Mutating a nanobody against an RsaL-like HTH domain-containing protein

The target is an RsaL-like HTH domain-containing protein from Betaproteobacteria, or one domain of it: MKLKIYTGAEVRELRRKLHLNQSEFWAPFQTTQSGGSRYESGREIPDPVQVLLNIAFGTDAKAAAIFDELRAFGNPKNKAKAAQGEAK

The starting nanobody, numbered sequentially rather than by an antibody scheme: EVQLLESGGGEVQPGGSLRLSCAASGFTSPFSPMSWYRQAPGKQREWVSIIMFGSYTRYAESVKGRFTISRDNAKNTLYLQMSSLRAEDTAVYYCARLTTSDDDDDDEPVLYWGQGTLVTVKP

The two are predicted to dock like this:
Amino acid sequence: MKLKIYTGAEVRELRRKLHLNQSEFWAPFQTTQSGGSRYESGREIPDPVQVLLNIAFGTDAKAAAIFDELRAFGNPKNKAKAAQGEAK
Amino acid sequence: EVQLLESGGGEVQPGGSLRLSCAASGFTSPFSPMSWYRQAPGKQREWVSIIMFGSYTRYAESVKGRFTISRDNAKNTLYLQMSSLRAEDTAVYYCARLTTSDDDDDDEPVLYWGQGTLVTVKP
Repeated sequence: MKLKIYTGAEVRELRRKLHLNQSEFWAPFQTTQSGGSRYESGREIPDPVQVLLNIAFGTDAKAAAIFDELRAFGNPKNKAKAAQGEAK
Repeated sequence: EVQLLESGGGEVQPGGSLRLSCAASGFTSPFSPMSWYRQAPGKQREWVSIIMFGSYTRYAESVKGRFTISRDNAKNTLYLQMSSLRAEDTAVYYCARLTTSDDDDDDEPVLYWGQGTLVTVKP
């Protein structure tokens, strides 16, 4: 699955479109206001946060694929569902 | 493609209540943000409320305490419960999503809008 790599500037613009301050925006991503401020100012956003941004803001197909793959990895009962999604 | 369809608007007296619904066609991630906006006659469209991760919510100060946003993930439906309505709440209410088009993986996420539902609070 390809991830879009969000820049700090892109995320700042998304935050402004959502009418959220830094604390509010970054909290769902388990990131402090100060951590978020550093990302928005140009610090590289780590791959795990990039995954979360893709789930929240990417296409619905990408979000579903990421979610299903993670569920299959963490729960063997879900492997059949992930394999069926890949076959499509 | 995801399409958004609002319903539940109508005329109401001051102090009354309405519940708006926004049905999303197709899959919508329970983690992607969904929001309500409104546009009063002669004014710019303004943000009203947002829900993220199914439960993280925030409200514009003008509606805080009177409006409640919620989401039924099983029905792909967003709600806005409005109480203590005032004349200044008269507006067309729009459901919106911030997400990326399927056409280009590098596209910047943009707001996608429903058609709107009219709420009229009588003077």

All structures and binding outcomes here are computed predictions, not laboratory measurements.

True or false: a nanobody mutant carrying Tyr56Met and Glu108Asp binds about as well as the starting design, the first incumbent?

Result: False; it is predicted to bind worse. In CDR2, Tyr56 lies against target Glu24 and Pro28 and hydrogen-bonds to the Glu24 backbone, while Glu108 in CDR3 pairs with target Lys17. The mutant cannot be placed reliably, so the missing phenol, the shorter acid or both may be responsible.

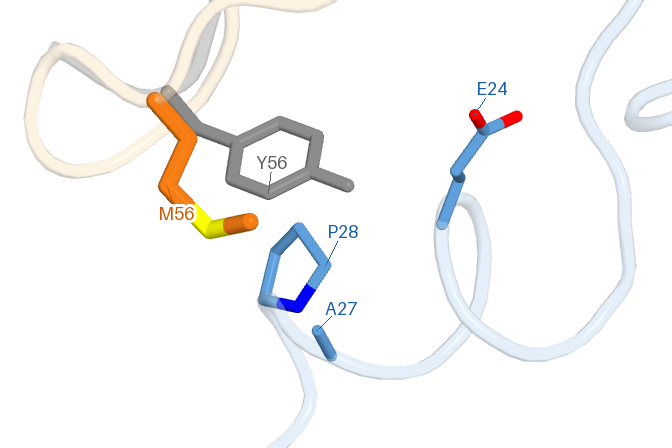
Tyr56Met, with the old side chain gray, the new one orange, and target Glu24, Ala27 and Pro28 blue. In every panel, a dashed line is a polar contact in that particular model; the text follows the consensus of the predictions, so the two can differ.

Does Ser29Ile gain or lose affinity compared with the incumbent?

Result: It loses a great deal of predicted affinity. Ser29 in CDR1 only grazes target Ile55, Asp60 and Ala63. The mutant's position is uncertain, but a branched hydrophobic side chain may fit poorly beside that aspartate.

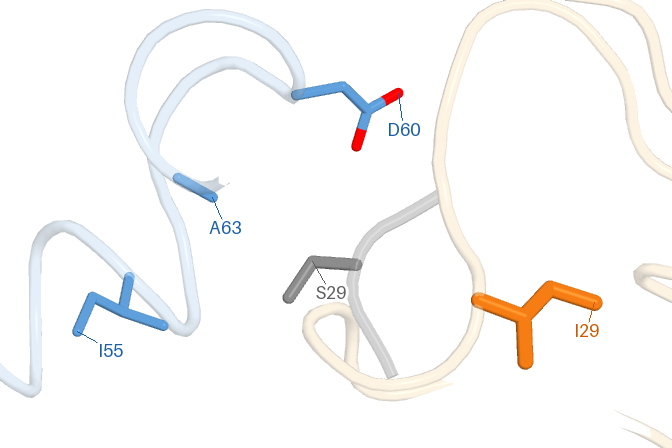
Ser29Ile laid onto the incumbent's pose, with target Ile55, Asp60 and Ala63.

How does Asp107Ser affect the binder?

Result: It probably matches the incumbent in predicted binding, and is not kept. Either residue at this CDR3 position just brushes target Lys4, so the charge seems to contribute little.

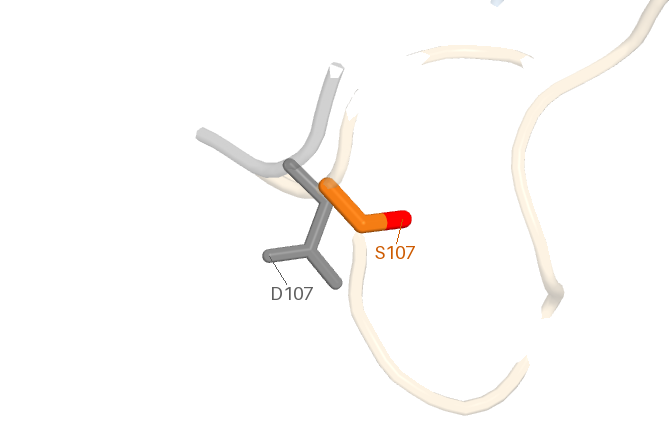
Asp107Ser, with no target residue close enough to draw.

What is the binding outcome of Ser29Arg?

Result: A predicted reduction. No dependable complex shows what replaces serine's light contact with target Ile55, Asp60 and Ala63. Since both a charged and a hydrophobic replacement fare worse, size may be the shared problem.

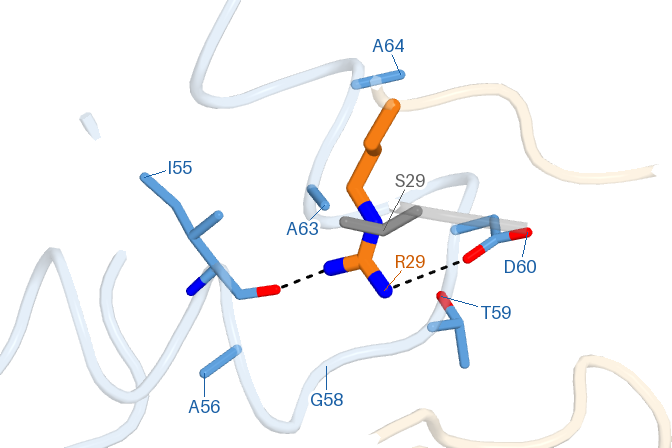
Ser29Arg among target residues including Ile55, Asp60 and Ala63.

Would Asp107Glu hurt the binder's grip?

Result: No, binding is expected to hold steady, and the incumbent stays. The longer acid still only skims target Lys4, again suggesting a tolerant position. Binder Tyr56 loses its hydrogen bond to the target Glu24 backbone at no evident cost.

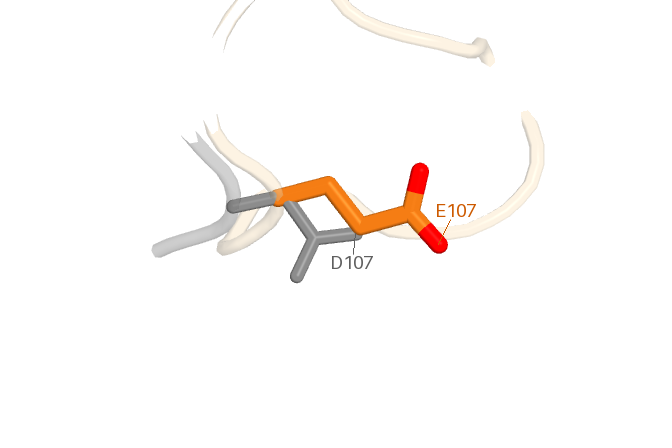
Asp107Glu, with no target residue near enough to show.

True or false: the mutant with Phe27Tyr and Pro109Glu binds about as well as the incumbent?

Result: True, by prediction, and neither mutation is kept. In CDR1, Tyr27 retains phenylalanine's contact with target Asp60 but not Ala64. In CDR3, Glu109 preserves proline's contacts with target Leu14 and Lys17, gives up Phe57, and adds a salt bridge to Lys4 and a hydrogen bond to Tyr6. Binder Asp105 loses its salt bridge to target Lys62. Gains and losses may cancel.

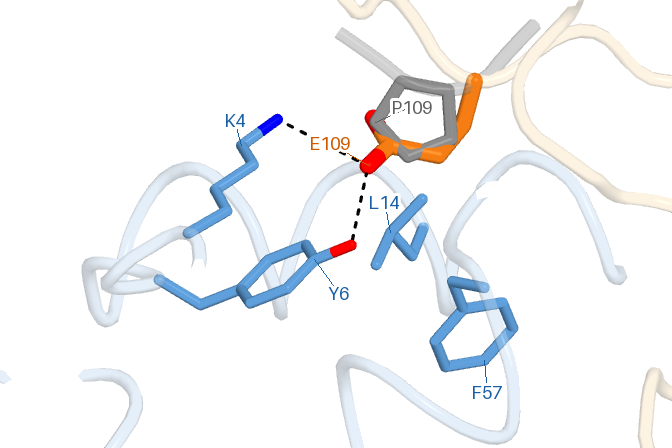
Pro109Glu with target Lys4, Tyr6, Leu14 and Phe57.

Does Arg97Ser gain or lose affinity?

Result: It loses predicted affinity. Arg97 in CDR3 forms a salt bridge with target Asp60, which a short, neutral serine cannot reproduce. That is a likely cause, although the mutant's own contacts are unresolved.

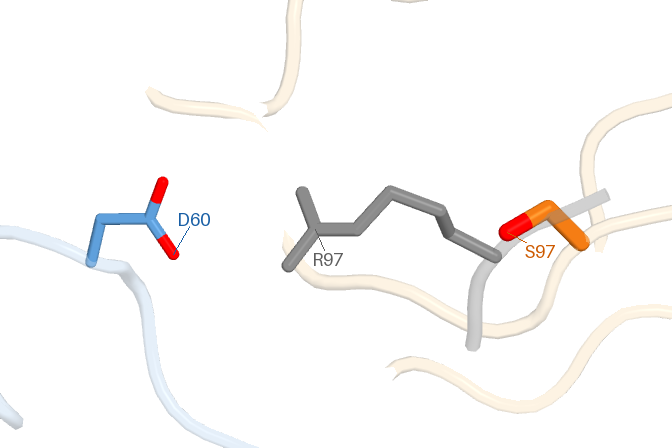
Arg97Ser with target Asp60.

How do Ser32Asp and Phe53Ile together affect the binder?

Result: The mutant is predicted to underperform the incumbent. Ser32 in CDR1 lightly meets target Ala56, and Phe53 in CDR2 rests against target Pro28 and Phe29. Either the added charge or the lost ring could hurt, and there is no trustworthy structure to distinguish them.

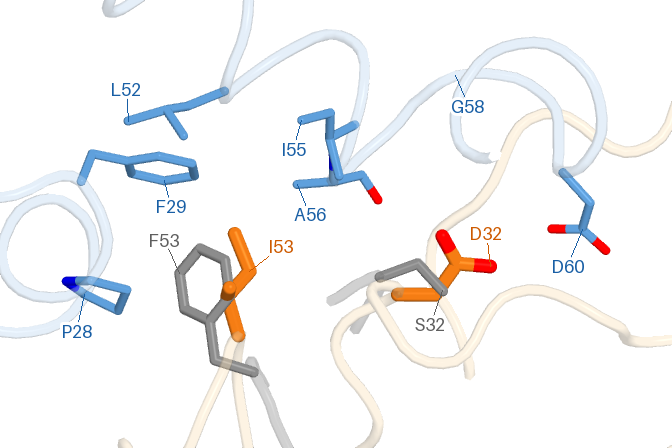
Ser32Asp and Phe53Ile with target residues including Pro28, Phe29, Ala56 and Asp60.

What is the binding outcome of Phe53Arg?

Result: A reduction in computed binding. The mutant's placement is unclear, but a charged side chain is plausibly a poor substitute for a ring against the target's nonpolar Pro28 and Phe29.

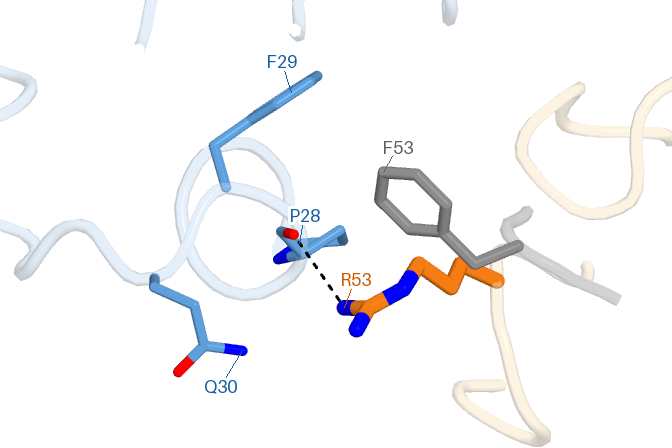
Phe53Arg with target Pro28, Phe29 and Gln30.

Would Ile50Leu with Asp107Ser hurt the binder's grip?

Result: No, the pair is predicted to improve it, and this mutant becomes the incumbent. In CDR2, Ile50 contacts target Leu18, whereas Leu50 also reaches Leu20. Position 107 stays at the fringe of target Lys4, which gains a hydrogen bond from the backbone of binder Asp106. Binder Met52 leaves target Pro28. Because Asp107Ser alone is neutral, leucine's wider hydrophobic contact may explain the gain, perhaps with help from the serine.

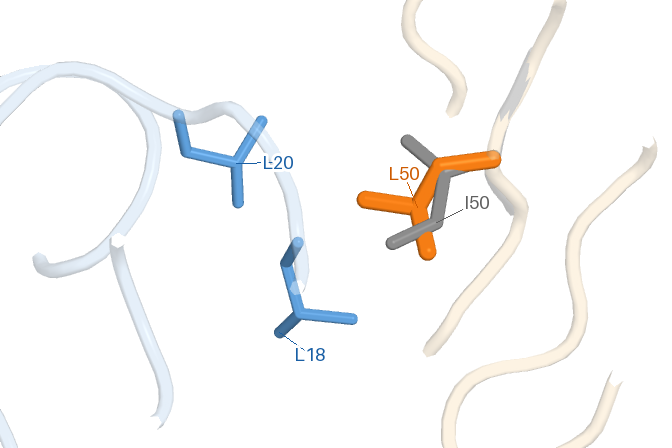
Ile50Leu with target Leu18 and Leu20.

True or false: the Arg58Tyr mutant and the new incumbent bind about equally?

Result: False; the mutant is predicted to bind far better and takes over. Arg58 in CDR2 lies against target Leu20 and Glu24, forming a salt bridge with the latter. Tyrosine touches both but exchanges the bridge for a hydrogen bond to the Glu24 backbone. Binder Tyr56 releases that backbone and bonds to target Gln30. A rigid ring with a polar tip seems to suit this partly hydrophobic patch better than a flexible charge.

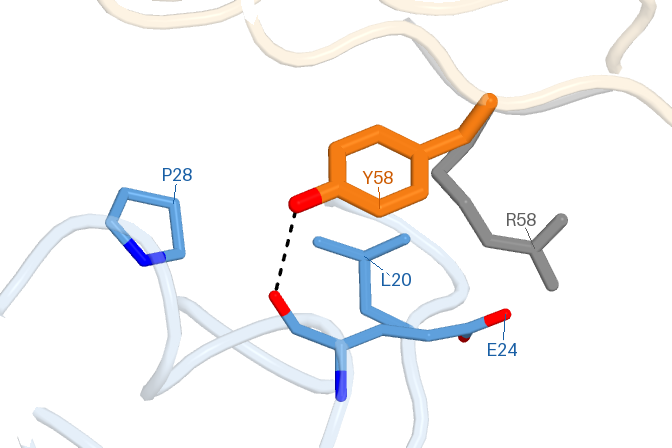
Arg58Tyr with target Leu20, Glu24 and Pro28.

Does Phe53Leu gain or lose affinity?

Result: It loses modelled affinity. Like phenylalanine, leucine meets target Pro28, Phe29 and Ala56, but binder Tyr56 loses target Ala27 and Gln30, and binder Asp106 loses its bond to target Lys4. Hydrophobicity alone appears insufficient, and a preference for the ring fits every replacement tried here.

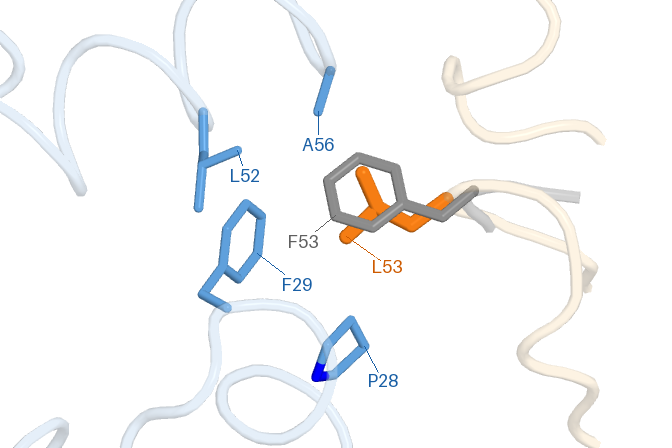
Phe53Leu with target Pro28, Phe29, Leu52 and Ala56.

How does Leu50Ile, restoring the original residue, affect the binder?

Result: It is predicted to outperform the incumbent and replaces it, with Tyr58 and Ser107 retained. Both isomers now reach target Leu18 and Leu20. Binder Phe31 gains contact with target Phe67, while binder Met52 loses target Phe29. These contacts do not clearly explain the reversal, though the preferred shape at position 50 may depend on Tyr58, which also touches target Leu20.

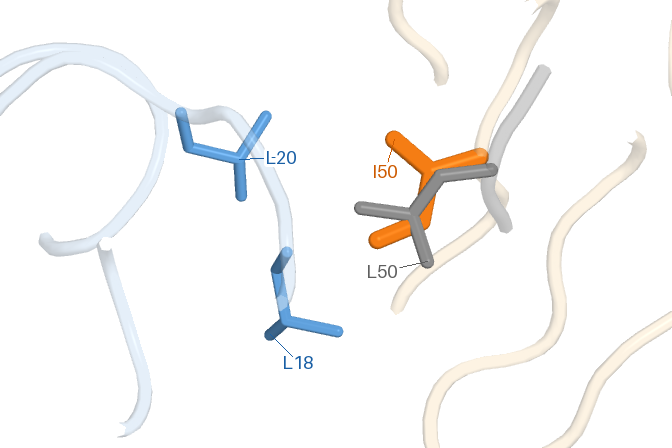
Leu50Ile with target Leu18 and Leu20.

What is the binding outcome of Thr99Val?

Result: A predicted reduction. Thr99 in CDR3 hydrogen-bonds to the target Gly58 backbone. Valine, similar in shape but without the hydroxyl, makes no lasting contact, and binder Thr100 loses its backbone-to-backbone bond with target Phe57. New contacts from binder Asp103 and Asp105 apparently do not compensate.

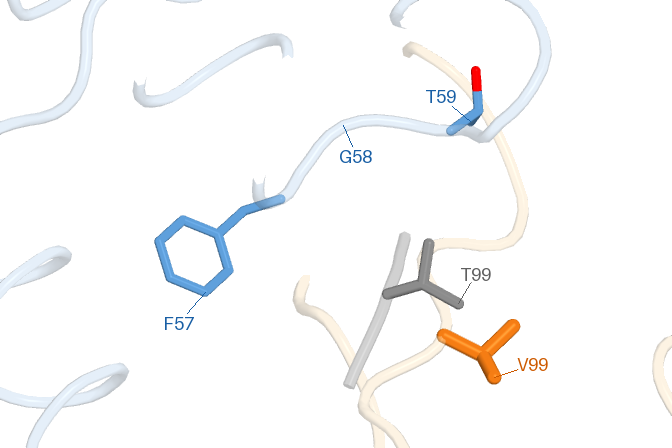
Thr99Val with target Phe57, Gly58 and Thr59.

Would Tyr58Met with Val110Pro hurt the binder's grip?

Result: Yes, it is expected to weaken greatly. Met58 touches target Glu24 and Pro28 but lacks tyrosine's Leu20 contact and its bond to the Glu24 backbone. In CDR3, either residue at position 110 only grazes target Lys17. Framework contacts also shift, with Tyr37 bonding to the target Leu18 backbone instead of His19. Losing tyrosine is a plausible cause, but proline's constraint on the backbone could contribute.

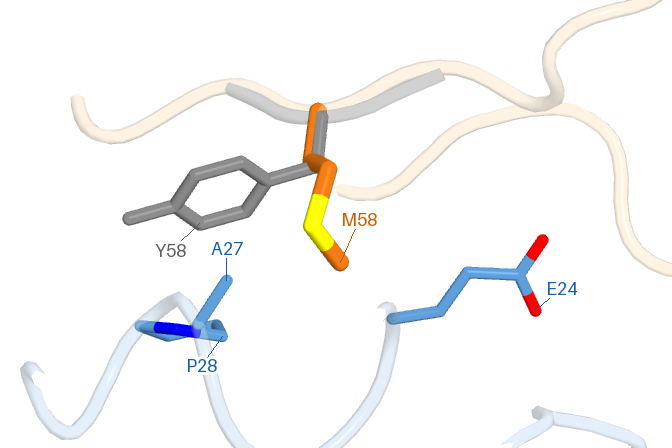
Tyr58Met, with the incumbent laid onto the mutant's pose, beside target Glu24, Ala27 and Pro28.

True or false: the mutant with Asp106Gly and Ser107Tyr binds about as well as the incumbent?

Result: False; its computed binding is worse. Both original CDR3 residues hydrogen-bond through their backbones to target Lys4. Those bonds vanish, leaving Gly106 faintly touching target Glu10, and Tyr107 brushing target Lys4 and Glu10. Glycine's flexibility or tyrosine's bulk may unsettle the loop.

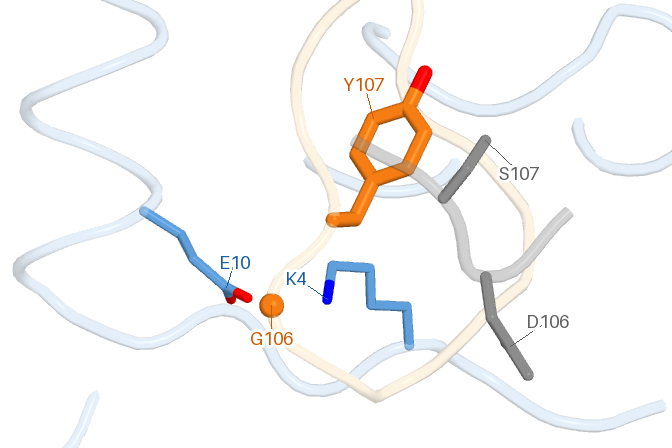
Asp106Gly and Ser107Tyr with target Lys4 and Glu10.

Does Pro33Ala gain or lose affinity?

Result: It loses predicted affinity. Pro33 in CDR1 nestles against target Leu18 and Phe57, whereas alanine scarcely reaches target Leu18 and Ala56. Proline's ring probably fills this hydrophobic spot and may also stiffen the loop.

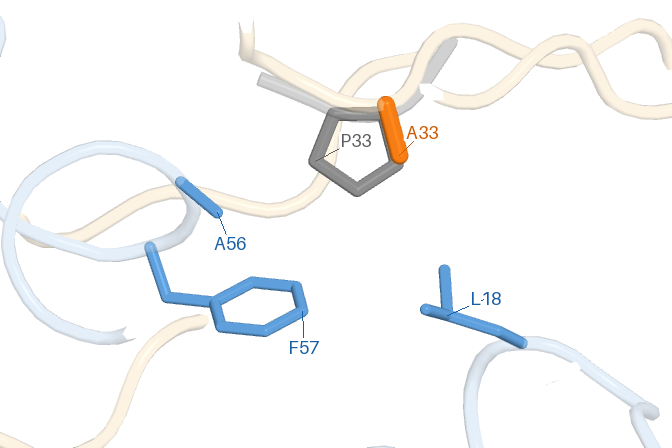
Pro33Ala with target Leu18, Ala56 and Phe57.

How does Met52Tyr affect the binder?

Result: It is predicted to underperform the incumbent. Met52 in CDR2 touches target Leu20 and Pro28. Tyrosine keeps both and adds target Phe25, including a hydrogen bond to its backbone. However, binder Phe27, Ser29 and Phe31 lose their packing against target Ala64, Asp60 and Phe67, respectively. Accommodating the larger ring may pull CDR1 out of place.

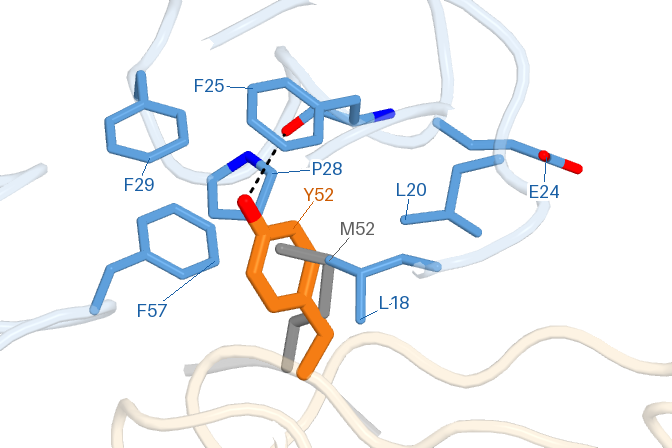
Met52Tyr among target residues including Leu20, Phe25 and Pro28.

The best design carries Arg58Tyr and Asp107Ser and is predicted to bind far better than the start: EVQLLESGGGEVQPGGSLRLSCAASGFTSPFSPMSWYRQAPGKQREWVSIIMFGSYTYYAESVKGRFTISRDNAKNTLYLQMSSLRAEDTAVYYCARLTTSDDDDDSEPVLYWGQGTLVTVKP

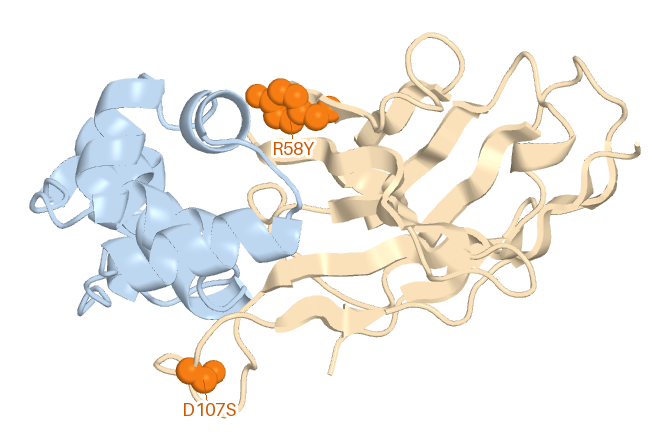
The final complex, with the target pale blue, the binder pale orange, and the Arg58Tyr and Asp107Ser side chains as orange spheres.

What does this target want from a binder? The predictions favor hydrophobic and aromatic CDR2 side chains over target Leu18, Leu20, Pro28 and Phe29. Binder Tyr58 gives the clearest gain, combining a ring with a hydrogen bond to the target backbone. Alongside it, the favored residues are isoleucine at 50, flexible methionine at 52 and phenylalanine at 53. Binder Tyr56 adds packing and hydrogen bonds, though it is never mutated alone.

In CDR1, the predictions favor a small serine at 29 and proline at 33, with Phe27 and Phe31 lying against target helices. In CDR3, they favor Arg97's positive charge opposite target Asp60 and Thr99's hydroxyl at the target Gly58 backbone. Binder Leu98 and Thr100 meet target Phe57, and framework Tyr37 and Trp47 meet target His19, but these four are untested.

The predictions argue against bulk at binder positions 29 and 52, removing the rings at 33, 53 and 58, and stripping the polar groups from 97 and 99. Position 107 tolerates serine or either acid. A new local contact appears worthwhile only if the rest of the interface stays seated.